Researcher: The target is DUF2325 domain-containing protein.
Target sequence: MSVVIIGGNDRMISEYKQICKEYQCKAKVFTQMPGNLKGQIGNPDLLVLFTSTVSHKMINSALKEASKKNLSIARCHSASSTALKSILSDHFIVS
Starting nanobody, numbered straight along the chain: DVQLQASGGGSVQAGGSLRLSCVASQNIDDMKNMGWYRQVPGSQRERVALIGKDSFFYAGSVEGRFTISRDNAKNSIYLQMNNLKPEDSAVYYCRAYDKREYWGQGTQVTVSS
Every structure here, and every verdict on whether a mutation strengthens, weakens or preserves binding, is computed, not measured. Start with F57W in CDR2. What does it do?

Modeller: The variant ranks far worse than the parent, so F57 stays. In the parent, F57 rests against the target's L46, S72, I73, A74 and H91, a largely nonpolar surface. With W57 the model settles on no dependable placement, leaving no new contacts to read. One inference is that the larger tryptophan ring is too bulky here.

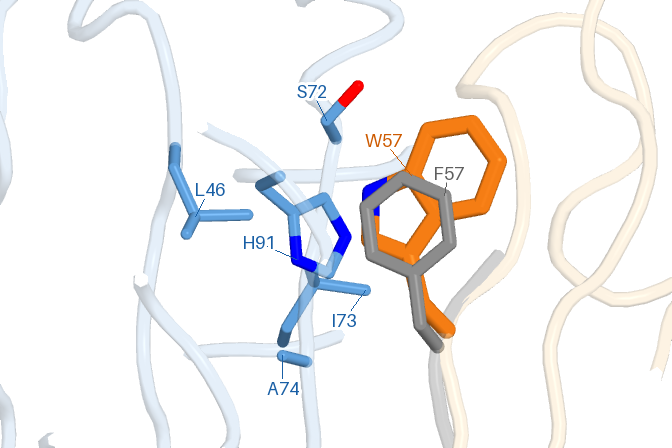
Close-up of F57W, with the old side chain gray, the new one orange and the target's L46, S72, I73, A74 and H91 blue. These views use one predicted model apiece and draw its polar contacts as dashes; the description keeps to bonds found in a majority of the models.

Researcher: Two positions earlier in the same loop, what about S55D?

Modeller: S55D is predicted to impair binding severely, and the parent keeps S55. That small serine sits against the target's C76. The aspartate variant again yields no trustworthy pose, so its contacts can't explain the result. A negative charge may simply suit the surface around C76 less well than a small neutral side chain.

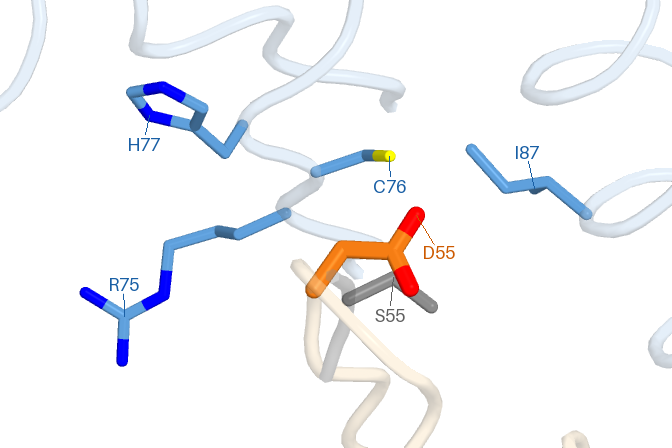
Close-up of S55D, laid onto the earlier design's pose, near the target's R75, C76, H77 and I87.

Researcher: And D54R, which swaps a negative charge for a positive one?

Modeller: Predicted affinity is about the same, so the parent is unchanged. D54 meets the target's H77 through a hydrogen bond between the two backbones. R54 loses that bond and only grazes the target's R75, C76, T82 and A83. Nearby, the binder's S55 gains contact with the target's I87, while its R47 drops a hydrogen bond to the backbone of D90. These gains and losses may roughly cancel.

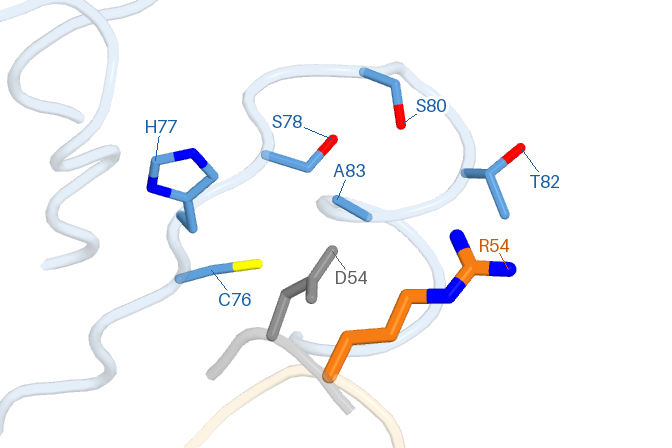
Close-up of D54R, with the target's C76, H77, S78, S80, T82 and A83.

Researcher: L50 is at the start of CDR2. What happens with L50P?

Modeller: This variant ranks far worse, and L50 remains in the parent. L50 makes only slight contact with the target's D90, so little direct contact is at stake. The proline version has no reliable pose. Since proline restricts the backbone, it may disturb the loop itself, though the contacts can't confirm that.

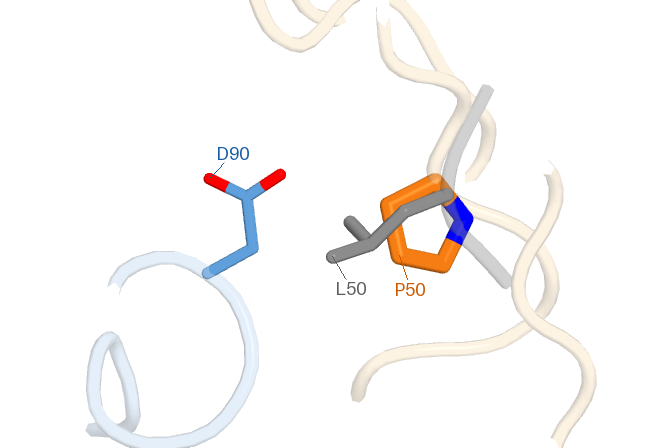
Close-up of L50P beside the target's D90.

Researcher: Moving to CDR1, what does K32R do, given that both side chains are positively charged?

Modeller: Predicted affinity is higher, and R32 joins the parent. K32 has no lasting contact with the target, whereas R32 forms a hydrogen bond to the target's S89 and a salt bridge with its D90. The binder's F57 gives up its contact with I73. The likely reason for the gain is the new pairing of opposite charges at D90.

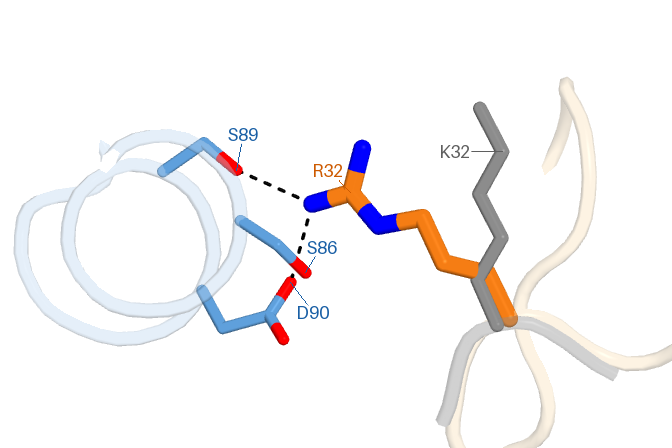
Close-up of K32R, with the target's S86, S89 and D90.

Researcher: With R32 in place, what about F56T/Y58R in CDR2?

Modeller: The double variant ranks worse, so neither mutation is kept. Both positions hold on to their backbone-to-backbone hydrogen bonds, 56 with the target's R75 and 58 with its I73. What changes is that R58 brings a positive charge close to the target's R75, and repulsion there may contribute. Elsewhere, D54 loses a hydrogen bond to the backbone of S78, while E63 gains contact with S67. The pair doesn't show which mutation matters more.

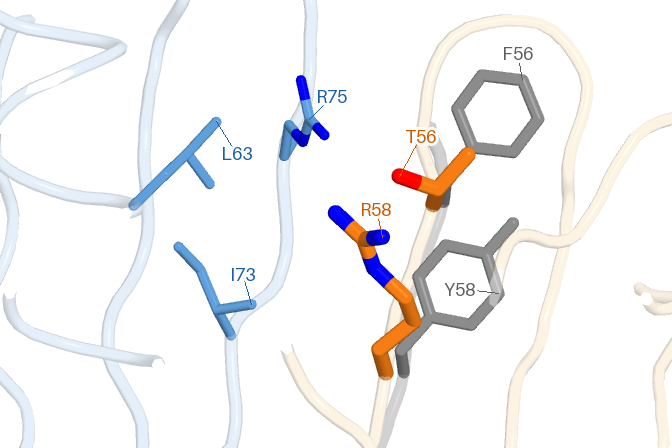
Close-up of F56T/Y58R, with the target's L63, I73 and R75.

Researcher: What if the arginine at 32 becomes nonpolar, as R32I?

Modeller: R32I is predicted to impair binding, and the parent retains R32. Isoleucine keeps no steady contact with the target, so the hydrogen bond to S89 and the salt bridge with D90 both vanish. D54 also loses its hydrogen bond to the backbone of S78. A side chain without charge can't answer the negative D90, which probably accounts for much of the drop.

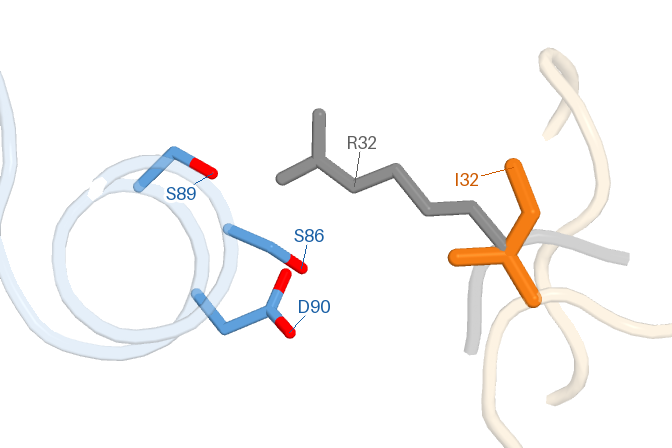
Close-up of R32I, with the target's S86, S89 and D90.

Researcher: Next is L50F/D54I, two changes within CDR2.

Modeller: Together they are predicted to improve binding, and both enter the parent. F50 keeps the contact with the target's D90 and adds V94. D54 gives up its links to H77 and S78, and I54 instead rests against C76, A83 and S86. Around them, Y37 gains a hydrogen bond to the backbone of V94, while R47 loses contact with H91. Greater nonpolar contact is a plausible reason, but the credit can't be divided between the two.

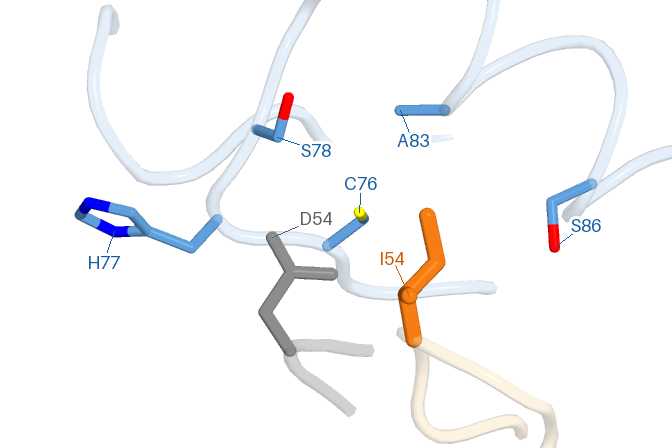
Close-up of D54I from the L50F/D54I variant, with the target's C76, H77, S78, A83 and S86.

Researcher: Does S55T/F57Y do anything useful on that parent?

Modeller: It ranks worse, and the parent keeps S55 and F57. T55 trades contact with the target's C76 for contact with I87. Y57 gains a hydrogen bond to S72 and still touches L46, but loses A74, I87, D90 and H91. The new hydrogen bond seemingly doesn't repay that lost contact, though the two mutations can't be judged separately.

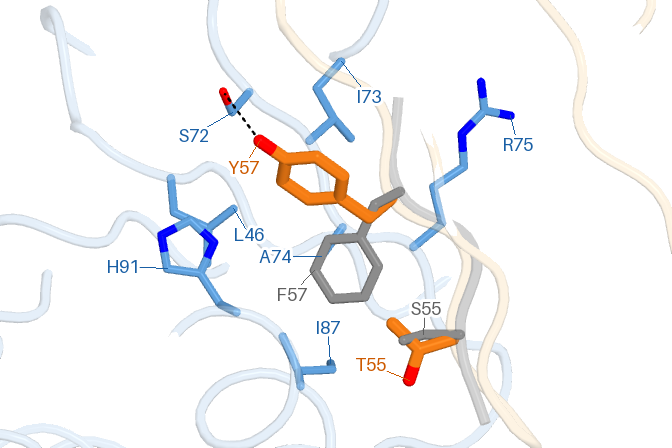
Close-up of S55T/F57Y, with the target's L46, S72, I73, A74, R75, I87 and H91.

Researcher: And R32P/F50I, which spans CDR1 and CDR2?

Modeller: Predicted affinity is far lower, so both residues stay as they are in the parent. P32 loses the hydrogen bond to S89 and the salt bridge with D90, and I50 gives up V94. Both new side chains are left just brushing D90. Backbone hydrogen bonds from G60 to S67 and from S61 to N70 go too. Losing the charge pairing at D90 is a likely factor, but I50's share is unknown.

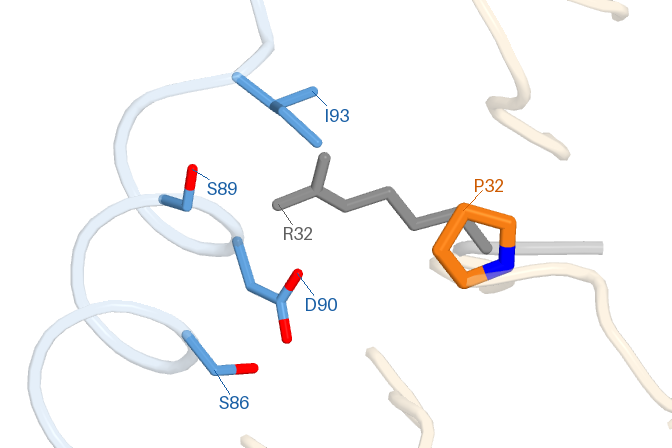
Close-up of R32P from the R32P/F50I variant, with the target's S86, S89, D90 and I93.

Researcher: Position 55 again: how does S55D behave now that the parent carries R32, F50 and I54?

Modeller: It still ranks far worse, and S55 stays. This time there is a pose to read. D55 leaves C76 for I87 and places its negative charge close to the target's D90, which is also negative. F50 loses V94, and Y37 loses its hydrogen bond to that residue's backbone. Repulsion between the two acids is the simplest inference.

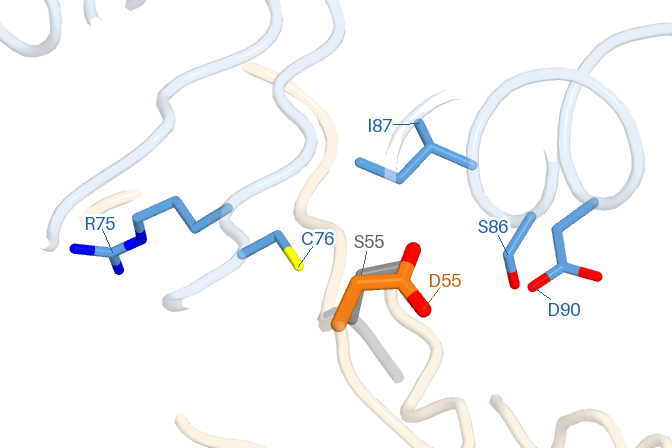
Close-up of S55D on the newer parent, with the target's R75, C76, S86, I87 and D90.

Researcher: What about S55A, which only removes the serine's hydroxyl?

Modeller: S55A ranks far better, and A55 becomes part of the parent. Alanine keeps the contact with the target's C76 and adds I87. G60 shifts a backbone hydrogen bond from S67 to N70, and I54 loses its contact with S86. A small side chain with no polar group probably suits the nonpolar surface of I87 and its surroundings.

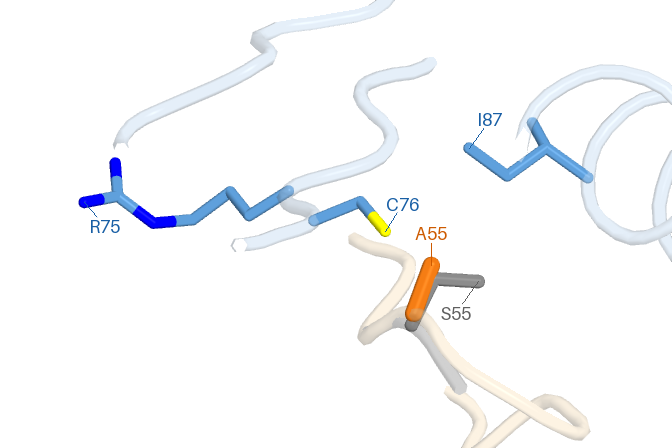
Close-up of S55A, with the target's R75, C76 and I87.

Researcher: Next door, I54V trims a nonpolar side chain slightly. What follows?

Modeller: Binding is predicted to be essentially unchanged, and the parent keeps I54. V54 touches the same target residues, C76 and A83. The two side chains are similar in size and both nonpolar, so a near tie is unsurprising.

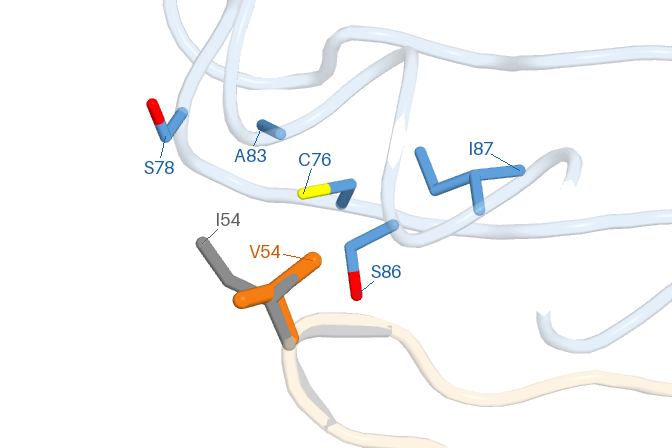
Close-up of I54V, with the target's C76, S78, A83, S86 and I87.

Researcher: Does F57I work, replacing the aromatic ring with a branched nonpolar side chain?

Modeller: Predicted affinity is lower, so F57 remains in the parent. I57 holds on to the target's A74, D90 and H91 but loses L46 and I87. I54 regains contact with S86, and G60 regains its backbone hydrogen bond to S67. The smaller isoleucine probably can't cover as much of this surface as phenylalanine does.

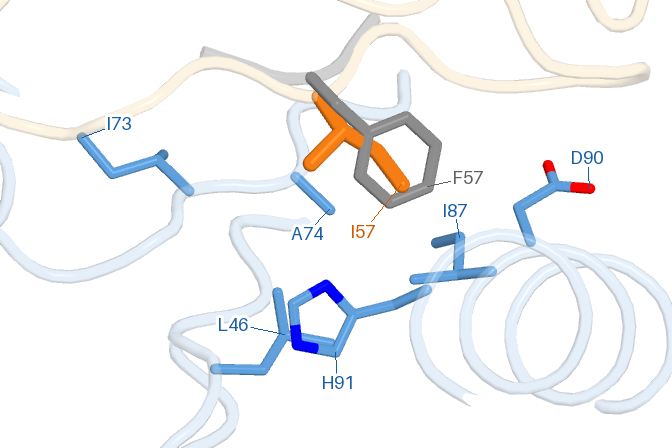
Close-up of F57I, with the target's L46, I73, A74, I87, D90 and H91.

Researcher: At position 50, what does F50Y do by adding a hydroxyl?

Modeller: F50Y is predicted to impair binding badly, and the parent keeps F50. Y50 still rests against the target's D90 and gains a hydrogen bond to H91. Meanwhile K53 loses its backbone hydrogen bond to D90, and F57 loses A74 and I87. The added polar group may cost more in the surrounding contacts than it brings.

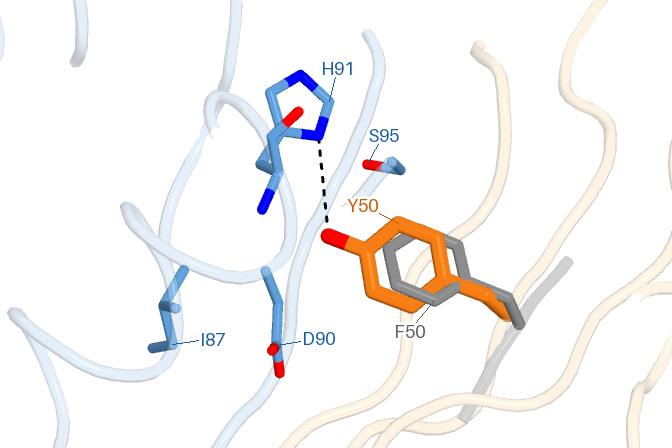
Close-up of F50Y, with the target's I87, D90, H91 and S95.

Researcher: And F50W/Y58R?

Modeller: The variant ranks far worse, leaving the parent as it was. W50 reaches more of the target, touching D90, H91 and S95 and hydrogen bonding to S95. But K53 loses its backbone hydrogen bond to D90, and F57 loses contact with I87 and D90. R58 keeps its backbone bond with I73 but again puts a positive charge near the target's R75, where repulsion may hurt. Neither mutation can be blamed alone.

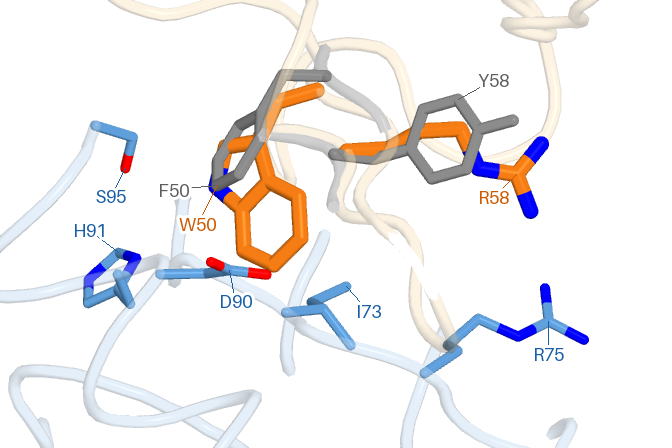
Close-up of F50W/Y58R, with the target's I73, R75, D90, H91 and S95.

Researcher: What about F50M, which is nonpolar but not aromatic?

Modeller: F50M ranks better, and M50 replaces F50 in the parent. Both side chains rest against the target's D90, and no other contact is seen to change. The contacts therefore don't explain the gain.

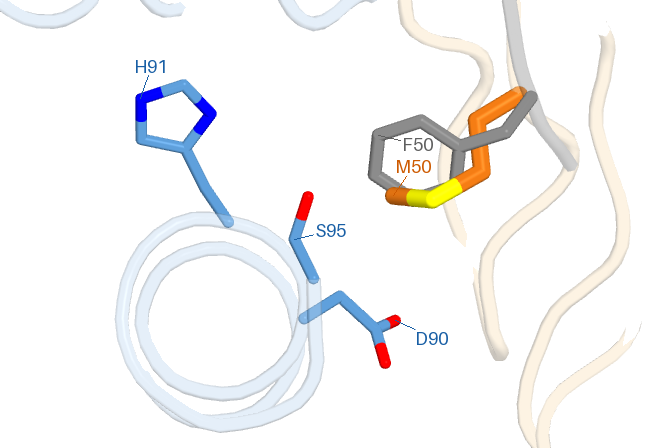
Close-up of F50M, with the target's D90, H91 and S95.

Researcher: And G52P, also in CDR2?

Modeller: It is predicted to impair binding severely, so G52 stays. P52 makes fuller contact with the target's D90 than G52, which only skims it. Yet R32 loses its hydrogen bond to S89, R47 its hydrogen bond to S95, and K53 its backbone hydrogen bond to D90. Glycine is far more flexible than proline, so the loop may no longer settle as these neighbors need.

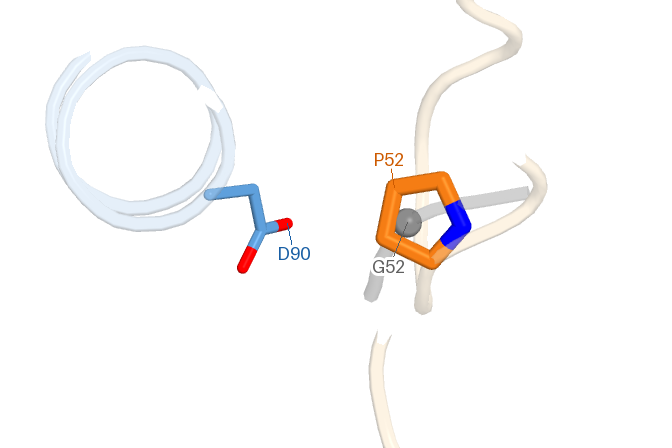
Close-up of G52P beside the target's D90.

Researcher: Which design is the best, then, and what does this target want from a binder?

Modeller: The best is the parent carrying K32R, L50M, D54I and S55A, with predicted affinity far higher than the start's.
Final sequence: DVQLQASGGGSVQAGGSLRLSCVASQNIDDMRNMGWYRQVPGSQRERVAMIGKIAFFYAGSVEGRFTISRDNAKNSIYLQMNNLKPEDSAVYYCRAYDKREYWGQGTQVTVSS

The predictions favor arginine at 32, where it pairs with the target's S89 and D90; isoleucine and proline there lose that pairing, though proline was only seen alongside F50I. At 55 they favor small, nonpolar alanine beside C76 and I87, and count strongly against aspartate. Position 57 wants phenylalanine: tryptophan and isoleucine each rank worse, as does tyrosine when paired with S55T.

At 50, methionine does best, for reasons the contacts don't show. Tyrosine and proline are poor choices there; tryptophan and isoleucine appear only in poor pairs. Isoleucine and valine serve about equally at 54, against C76 and A83, but the gain from leaving aspartate came together with L50F.

Much of the rest is held by backbone hydrogen bonds: K53 to D90, F56 with R75, Y58 with I73, and G60 and S61 to N70. That argues for keeping G52 and avoiding proline in this loop. E63 adds a salt bridge with the target's R75, so a positive charge at 58 looks unwise, although Y58R was never tried alone. R47 also hydrogen bonds to H91 and S95, while R95 and Y97 in CDR3 meet V94; none of these three was varied, so their side-chain needs remain open.

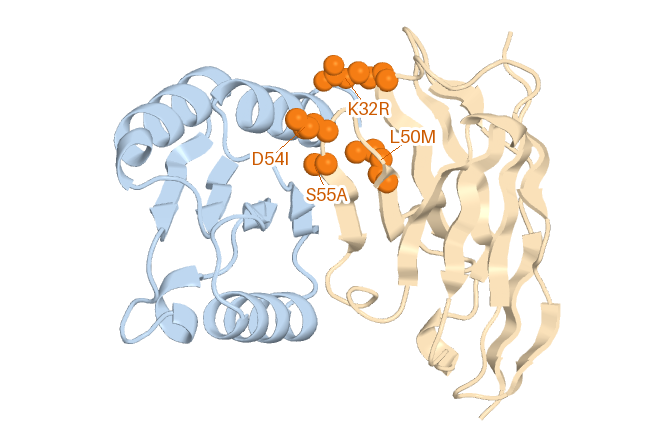
The whole final complex, with the target pale blue, the binder pale orange and the side chains that differ from the start shown as orange spheres.